The target is a phosphopantetheine binding protein from Myceligenerans.

Target sequence, possibly a single domain of the protein: MKAEKDERVDPGTMSAAIGETMGEVLGVAALGADEDFFARGGDSLRALEMVSRLGSHPAVPLARSSEAQSRLVESVFVDGTPAGLATVLTEFENH

Starting nanobody, numbered sequentially along the chain: QVQLVESGGGLVQAGASLRLSCAASGSISGLRILIVGWYRQAPGKQRELVAAIVPSLNKINYADSVKGRFTISRDRAKNMVYLQMNSLKPEDTAVYYCNFVWTILGELGESWGQGTQVTVSS

This is the structural model for those sequences.
Amino acid sequence: MKAEKDERVDPGTMSAAIGETMGEVLGVAALGADEDFFARGGDSLRALEMVSRLGSHPAVPLARSSEAQSRLVESVFVDGTPAGLATVLTEFENH
Amino acid sequence: QVQLVESGGGLVQAGASLRLSCAASGSISGLRILIVGWYRQAPGKQRELVAAIVPSLNKINYADSVKGRFTISRDRAKNMVYLQMNSLKPEDTAVYYCNFVWTILGELGESWGQGTQVTVSS
């Protein structure tokens, strides 16, 4: 039985949701926490699509603001792993 | 809107160098440029990232296949982006595209040039 925690701010839950979204955009299985989006065939168009989907993903509420969206786009070109992006979002929230 | 025009492509021998330029023009005021990059597409292949600058993070990323041979640079004052390509190989043959990813009033967008052909003969 799952704990009744707000999964939308949990880094592990966010990483899993990001990896799933990356896989959907790339047409492959969900990416593991350390798998890089561009190494798996990503490009800027697919990165923009992935980030857009995260903005409406219930498990990734931290991705909704335009500022978070911009930071995610920038970050995927530097460290485009699900774990990396989840970390970016938690650090972005803390200002 | 941001308009991008690439130049500097051509036909060269393996081992040669080329420098590609990308001139950015148009309504740039009010935009924040998030990513400046070069992509390439060889016949029958998917477009692939070659190099990108992420200005806000002061980071540059290169595809493994070009590391040590290609250098991306930017002249913000002139709105120019460059790709210095050294030690060219036949497998570098492609159309090279300049790409900007930008935001305005919270909306994300991207602009592409029409590309410049690079052909490397053996």

Every structure here is computed, as is every verdict on whether a mutation helps, harms or preserves binding; none is measured.

## Trial 1: Positions 35 and 110

The binder's Ile35, in CDR1, rests against target Phe77, while its Glu110, in CDR3, hydrogen-bonds to target Ser44 and touches Leu48. What does p.Ile35Leu + p.Glu110Val do?

Predicted affinity falls steeply, and the variant cannot be placed reliably on the target. Valine's side chain cannot hydrogen-bond, which is a plausible cause, though either mutation could be responsible. The starting design remains the running best.

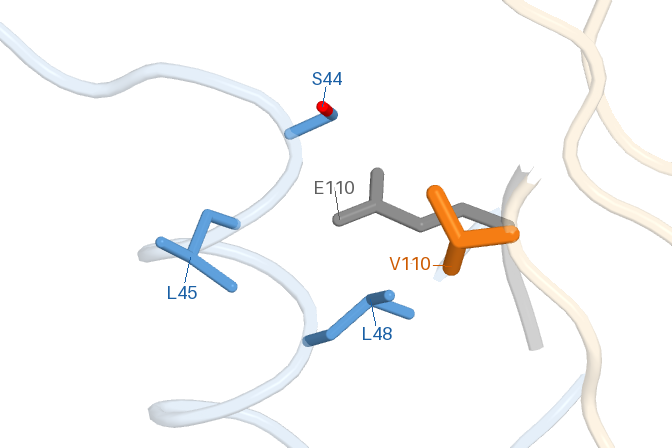
Mutation p.Glu110Val, laid onto the earlier pose near target Ser44, Leu45 and Leu48, with the old side chain gray, the new one orange and target residues blue. The close-ups each come from a single predicted structure, whose polar contacts are dashed; some don't hold up in repeat predictions, and the text doesn't count them.

## Trial 2: Two phenylalanines and an arginine

Binder Ile35 touches target Phe77, whose backbone hydrogen-bonds with Asn61 of CDR2, and Gly106 of CDR3 grazes target Ser66. How does p.Ile35Phe + p.Asn61Phe + p.Gly106Arg fare?

It ranks far lower, with no dependable model of the complex. The new rings may crowd target Phe77, and phenylalanine cannot reproduce asparagine's hydrogen bond, but the mutations' effects cannot be separated.

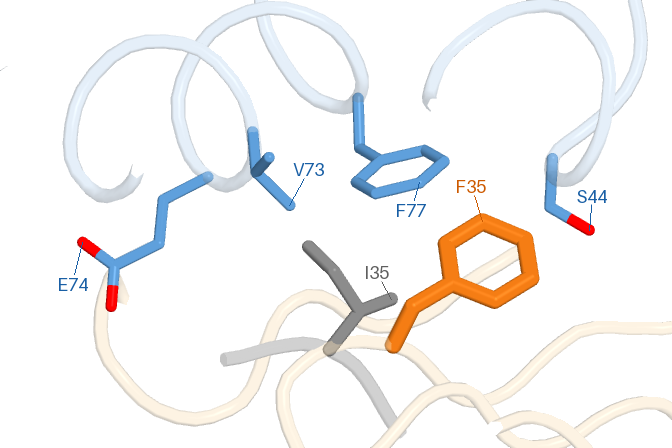
Mutation p.Ile35Phe with target Ser44, Val73, Glu74 and Phe77.

## Trial 3: Positions 34 and 106

Leu34 of CDR1 lies across Ser70, Val73 and Glu74 on a target helix, and binder Gly106 just reaches target Ser66. What follows from p.Leu34Ile + p.Gly106His?

The pair is predicted to weaken binding. His106 gains a hydrogen bond to target Ser66, but Ile34 leaves target Ser70 and binder Leu108 leaves target Val73. Isoleucine branches closer to the backbone than leucine and may follow this helix less well.

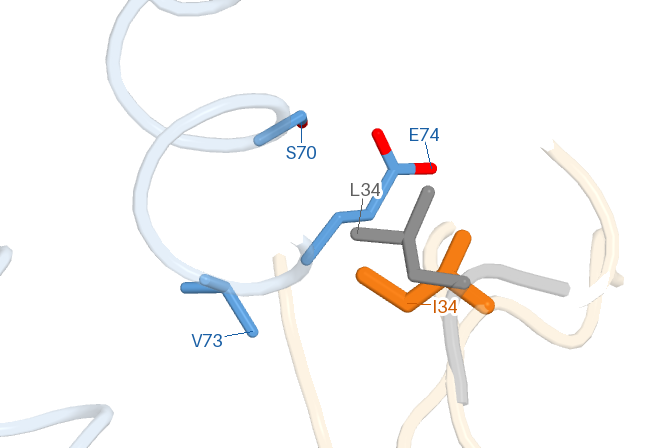
Mutation p.Leu34Ile beside target Ser70, Val73 and Glu74.

## Trial 4: Reversing a charge

Binder Glu110 offers a carboxylate to target Ser44 and leans on Leu48. What if p.Glu110Arg reverses its charge?

The variant comes out far behind in the prediction, and its placement is uncertain. This single mutation suggests that the site prefers a hydrogen-bond acceptor to a long, positively charged donor.

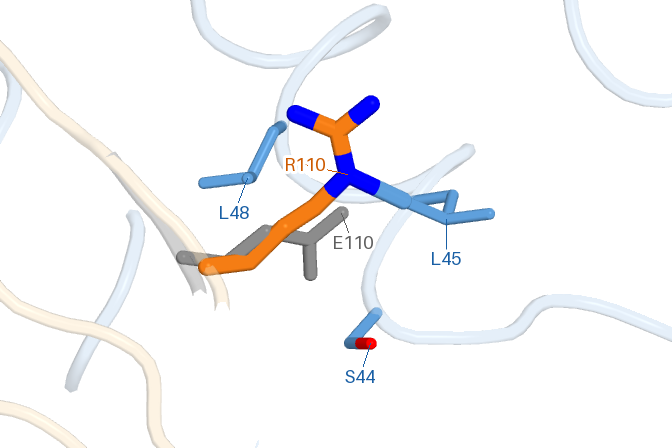
Mutation p.Glu110Arg with target Ser44, Leu45 and Leu48.

## Trial 5: Three light contacts

Ala52 of CDR2 skims target Phe77, Val101 of CDR3 skims target Ser44, Leu48 and Val73, and binder Gly106 grazes target Ser66. What comes of enlarging them all with p.Ala52Val + p.Val101Tyr + p.Gly106Glu?

Predicted affinity drops sharply, and no reliable complex emerges. A light contact need not mean spare room: tyrosine may be too bulky here, although its effect is not isolated.

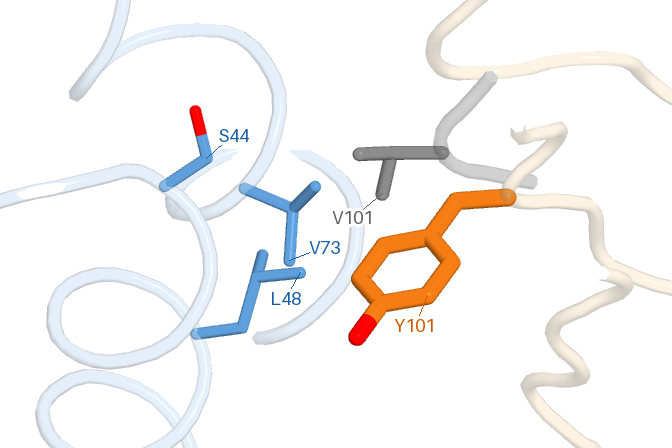
Mutation p.Val101Tyr among target Ser44, Leu48 and Val73.

## Trial 6: Along CDR3

Binder Ile104 and Leu105 have no lasting contact with the target, while Glu110 engages target Ser44 and Leu48. Where does p.Ile104His + p.Leu105Gln + p.Glu110Asp rank?

It ranks higher and becomes the running best. Asp110 keeps those contacts, sits against target Ser44 and adds a hydrogen bond to the backbone of target Leu45. The shorter acid probably positions its carboxylate better for that backbone NH. His104 and Gln105 stay clear of the target, though they may contribute indirectly.

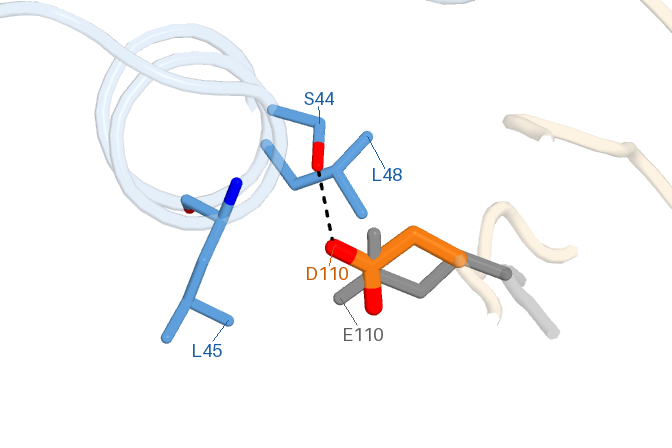
Mutation p.Glu110Asp beside target Ser44, Leu45 and Leu48.

## Trial 7: Positions 59 and 103

Lys59 of CDR2 lies against target Val78, and Thr103 of CDR3 brushes target Ser70. What is the effect of p.Lys59Val + p.Thr103Gln?

Predicted affinity holds about level, and the pair is not kept. Val59 still meets target Val78, while Gln103 only grazes target Ser66 and Ser70. The lysine's charge seems dispensable in this combination.

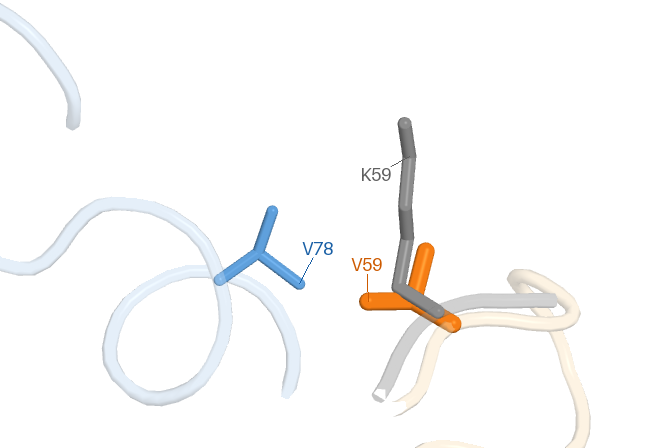
Mutation p.Lys59Val next to target Val78.

## Trial 8: Positions 101 and 108

In the running best, binder Val101 touches target Phe77, and Leu108 of CDR3 touches target Leu48, Gln69 and Ser70. How does p.Val101Asp + p.Leu108Ile compare?

It is predicted to impair binding severely. Asp101 hydrogen-bonds to target Ser44, while binder Asp110 loses its bonds to target Ser44 and Leu45, and Ile108 no longer reaches target Ser70. The neighboring acids may compete, and burying a charge among nonpolar groups is usually costly.

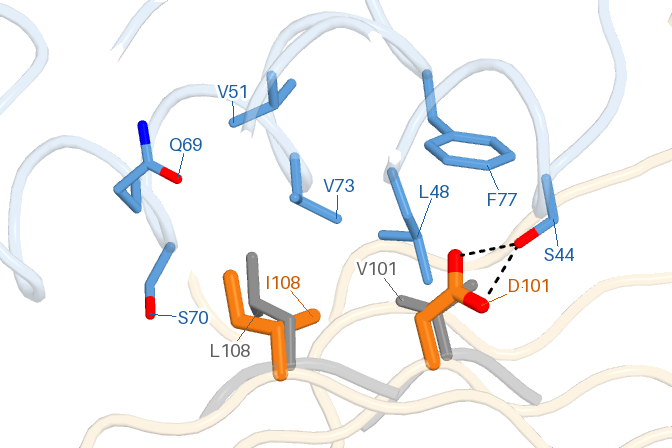
Mutations p.Val101Asp + p.Leu108Ile with target residues including Ser44, Leu48, Gln69, Ser70 and Phe77.

## Trial 9: Redistributing bulk

Binder Ile35 now contacts target Val73 and Phe77, sharing the latter with binder Val101. What happens when p.Ile35Gly + p.Val101Leu shrinks one and enlarges the other?

The design ranks far lower. Leu101 spreads over target Ser44, Leu48, Val73 and Phe77, but Gly35 loses touch with the target. Glycine may leave a hollow or loosen CDR1, and leucine's added contacts may reflect crowding.

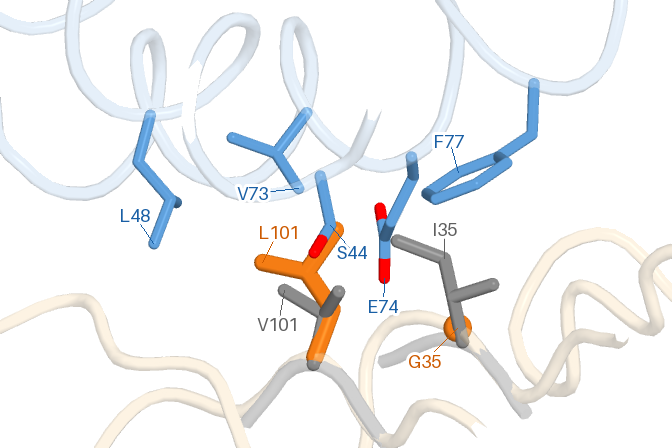
Mutations p.Ile35Gly + p.Val101Leu with target Ser44, Leu48, Val73, Glu74 and Phe77.

## Trial 10: Serine at 110

Binder Asp110 hydrogen-bonds to target Ser44 and the Leu45 backbone, and touches Leu48. What does a hydroxyl do in its place, in p.Asp110Ser?

Predicted affinity falls a long way. Ser110 makes neither hydrogen bond and only brushes target Leu48. Polarity alone is apparently insufficient; the site seems to need the carboxylate's reach, its charge or both.

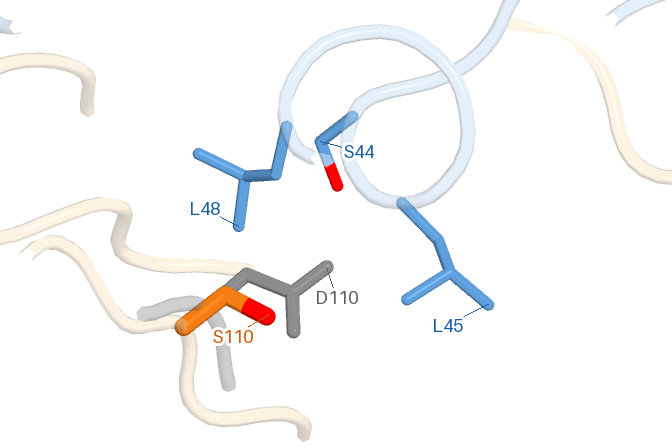
Mutation p.Asp110Ser near target Ser44, Leu45 and Leu48.

## Trial 11: Leucine at 59

Binder Lys59 rests on the nonpolar target Val78. Which way, if any, does p.Lys59Leu move the prediction?

The variant comes out behind. Leu59 keeps that contact, but binder Leu57 parts from target Arg71 and Glu74, and binder Ile35 from target Val73. Since valine was tolerated in trial 7, leucine's shape is a likelier cause than the missing charge.

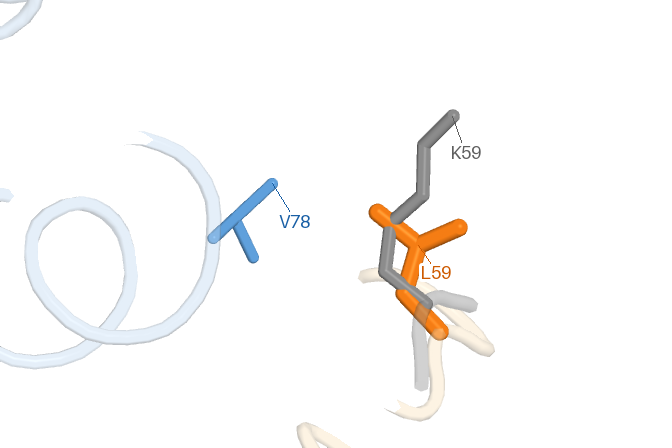
Mutation p.Lys59Leu next to target Val78.

## Trial 12: Positions 60 and 108

Ile60 of CDR2 has no regular partner on the target, whereas binder Leu108 meets target Leu48, Gln69 and Ser70. What should we expect of p.Ile60Thr + p.Leu108Tyr?

Predicted affinity rises, and both mutations join the running best. Tyr108 lies against target Leu48, Ser70 and Val73 and hydrogen-bonds to the Ser70 backbone. A broad ring with a polar tip plausibly suits this partly nonpolar patch. Thr60 remains off the interface, but its share is untested.

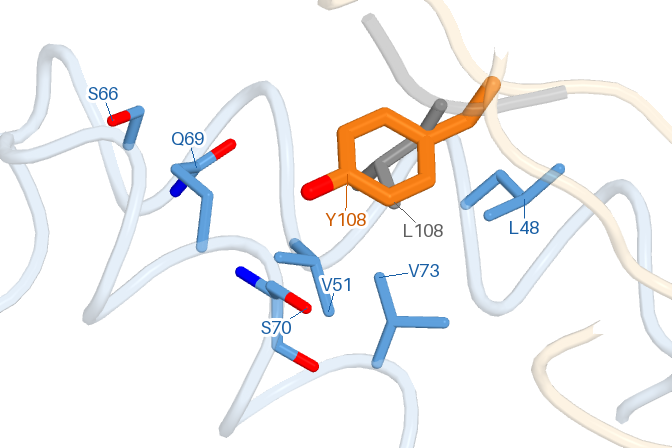
Mutation p.Leu108Tyr with target residues including Leu48, Gln69, Ser70 and Val73.

## Trial 13: Valine at 35

Binder Ile35 touches target Val73 and Phe77. What does removing a single carbon, through p.Ile35Val, do?

It is predicted to strengthen binding and is carried forward. Val35 retains only Phe77, but binder Ala52 now settles against that ring too. New hydrogen bonds link binder Asn61 to the backbone of target Val78, and binder Tyr108 to target Ser70. The smaller side chain may let its neighbors seat more closely.

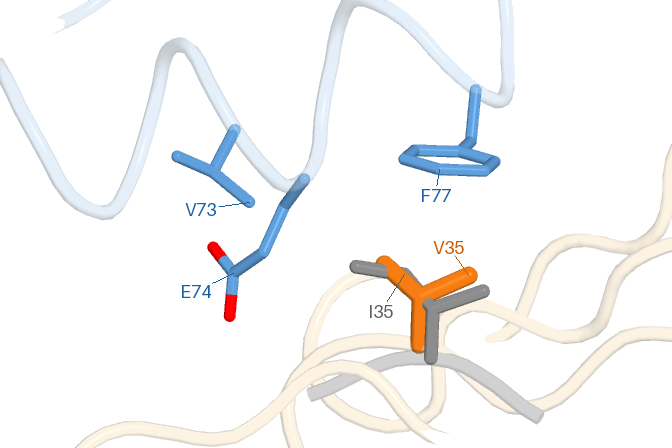
Mutation p.Ile35Val beside target Val73, Glu74 and Phe77.

## Trial 14: Positions 54 and 110

Val54 of CDR2 contacts target Glu74 and Val78, and binder Asp110 bonds to target Ser44 and Leu45. How does p.Val54Ile + p.Asp110Thr perform?

It ranks lower. Ile54 also reaches target Phe77, but binder Ala52 loses that ring and binder Asn61 loses target Val78. Thr110 keeps a hydrogen bond to target Ser44 and touches Leu45 without bonding to its backbone. Crowding in CDR2 or the missing carboxylate could explain the decline.

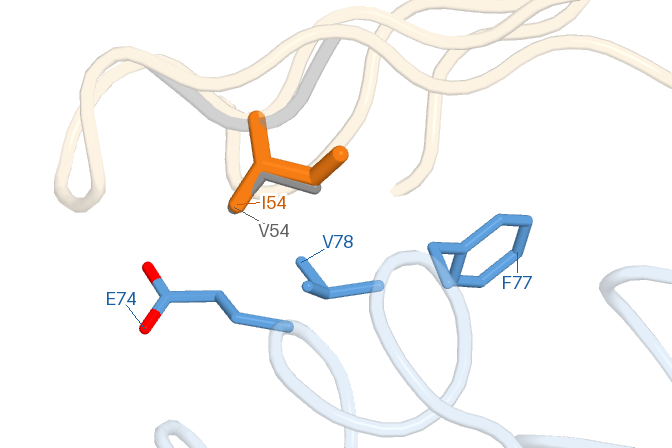
Mutation p.Val54Ile with target Glu74, Phe77 and Val78.

## Trial 15: Tryptophan at 34

Binder Leu34 currently sits on target Val73 and Glu74. What does a much larger side chain bring in p.Leu34Trp?

Predicted affinity falls heavily. Trp34 touches target Ser70 and Glu74, but the salt bridge from binder Arg32 to Glu74 disappears, and binder Leu49 and Ala52 both leave target Phe77. The indole probably pushes neighboring parts of the interface out of position.

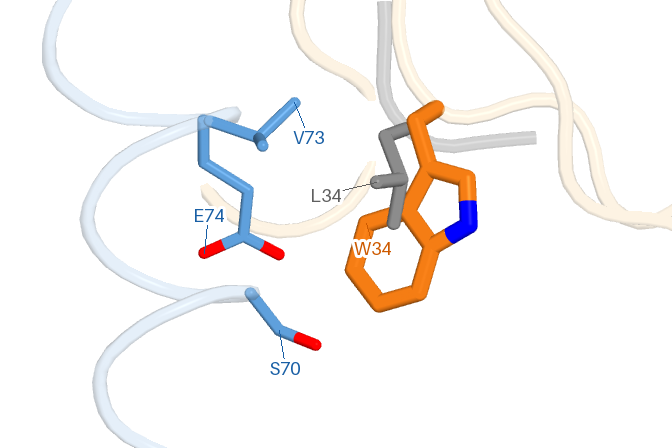
Mutation p.Leu34Trp against target Ser70, Val73 and Glu74.

## Trial 16: A mutation in each CDR

Binder Leu34 contacts target Val73 and Glu74, binder Ala52 meets target Phe77, and Gly109 of CDR3 skims target Leu48. Where does p.Leu34Glu + p.Ala52Ile + p.Gly109Thr land?

It comes out far behind in the prediction, and the binder shifts position. Glu34 now touches target Leu48, Ile52 stays on target Phe77, and Thr109 grazes target Leu45. Binder Arg47 gains a salt bridge to target Asp43, while binder Arg32 and Val54 lose target Glu74. Repulsion between the new glutamate and Glu74 may contribute.

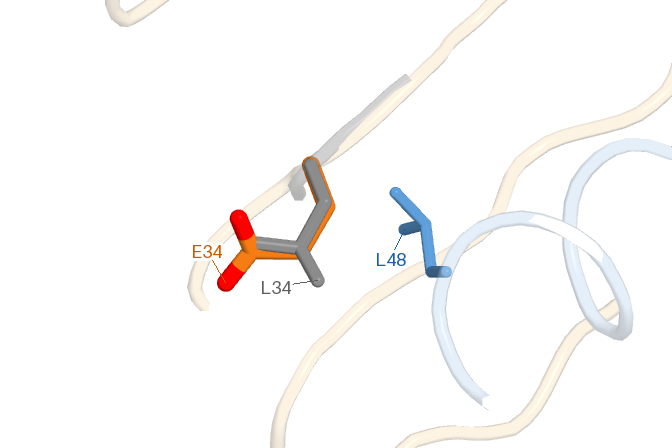
Mutation p.Leu34Glu near target Leu48, with the old binder laid onto the new pose.

## Trial 17: Two isoleucines

Binder Val35 and Val101 both touch target Phe77, and Val101 also meets target Leu48. What if p.Val35Ile + p.Val101Ile adds a carbon to each?

The pair is predicted to weaken binding greatly. Ile35 keeps Phe77 and Ile101 extends to target Ser44 and Val73, yet binder Asn61 lets go of target Val78. Undoing trial 13 probably explains part of the loss, and bulk at 101 may add to it.

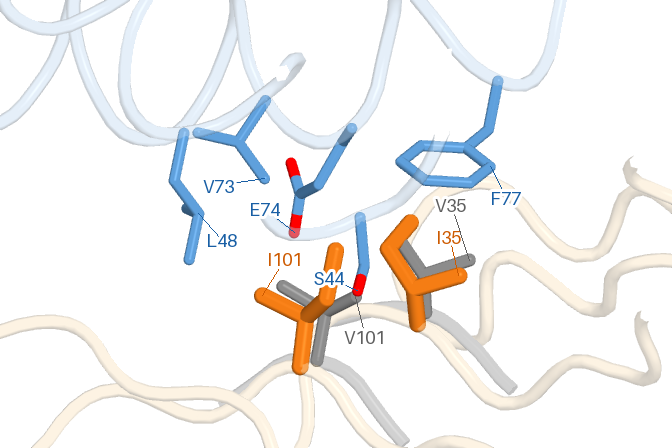
Mutations p.Val35Ile + p.Val101Ile with target Ser44, Leu48, Val73, Glu74 and Phe77.

## Trial 18: Positions 102, 103 and 110

In CDR3, Trp102 and Thr103 make no consistent target contact, while Asp110 bonds to target Ser44 and Leu45. What results from p.Trp102Leu + p.Thr103Leu + p.Asp110Glu?

The variant ranks about the same, so the running best stands. Leu103 brushes target Ser70, and Glu110 bonds to target Ser44 but not the Leu45 backbone. Keeping an acid here may matter more than that backbone bond.

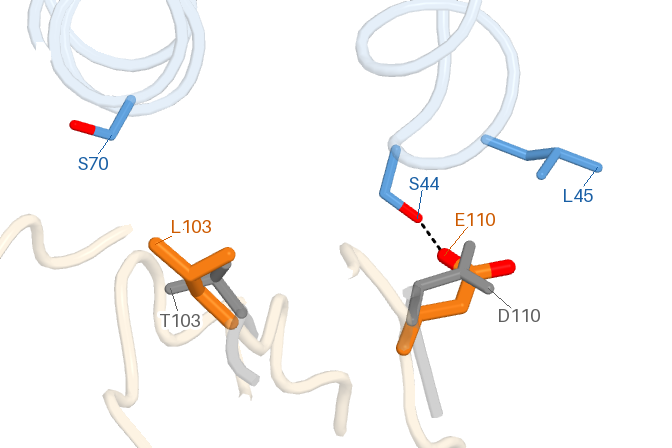
Mutations p.Thr103Leu + p.Asp110Glu with target Ser44, Leu45 and Ser70.

## Trial 19: Leucine at 28

Ile28 of CDR1 has no steady partner on the target. What does p.Ile28Leu do?

Predicted affinity is essentially unchanged, and the mutation is not adopted. Leu28 also stays off the target, which probably explains the tolerance, even though binder Asn61 loses its hydrogen bond to target Val78.

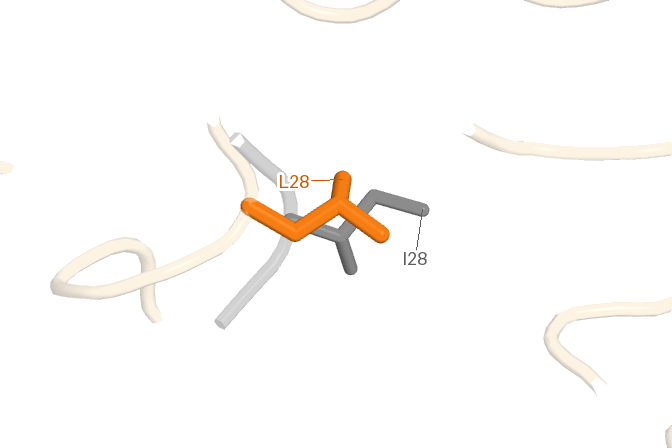
Mutation p.Ile28Leu, with no target residue close enough to be drawn.

## What the predictions favor

The best design overall comes from trial 13 and ranks far higher than the start, with a confidently modelled interface. It carries p.Ile35Val + p.Ile60Thr + p.Ile104His + p.Leu105Gln + p.Leu108Tyr + p.Glu110Asp.

Its sequence: QVQLVESGGGLVQAGASLRLSCAASGSISGLRILVVGWYRQAPGKQRELVAAIVPSLNKTNYADSVKGRFTISRDRAKNMVYLQMNSLKPEDTAVYYCNFVWTHQGEYGDSWGQGTQVTVSS

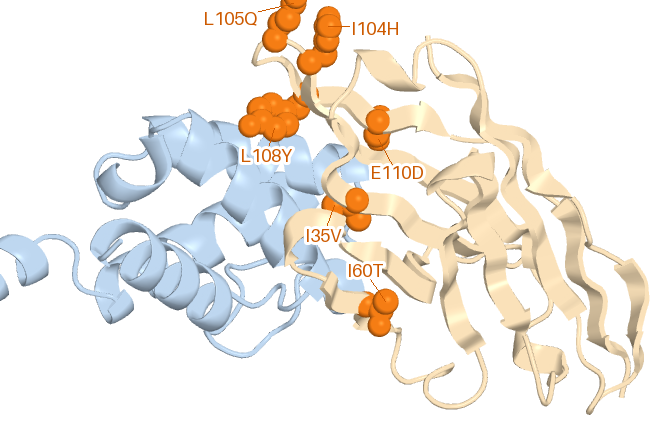
The whole final complex, with the target pale blue, the binder pale orange and side chains that differ from the start as orange spheres.

The predictions favor compact nonpolar side chains around target Phe77: binder Val35, Ala52 and Val101, supported by framework Leu49. Valine outranks isoleucine at 35, and every variant that enlarges 52 or 101 ranks far lower, though always alongside other mutations. Along the same target helix, they favor leucine at binder position 34, an intact salt bridge from binder Arg32 to target Glu74, and hydrogen bonds from binder Asn61 to the backbone around target Phe77.

Facing target Ser44 and Leu45, they favor an acid at binder position 110, with aspartate reaching both. At binder position 108, tyrosine appears to combine nonpolar contact over target Leu48 and Val73 with hydrogen bonding to Ser70.

On the binder, the predictions argue against arginine or serine at 110, tryptophan at 34 and leucine at 59 and, less certainly, glycine at 35 or a charge at 101. Above all, they disfavor added bulk that gains a local contact while displacing its neighbors' contacts.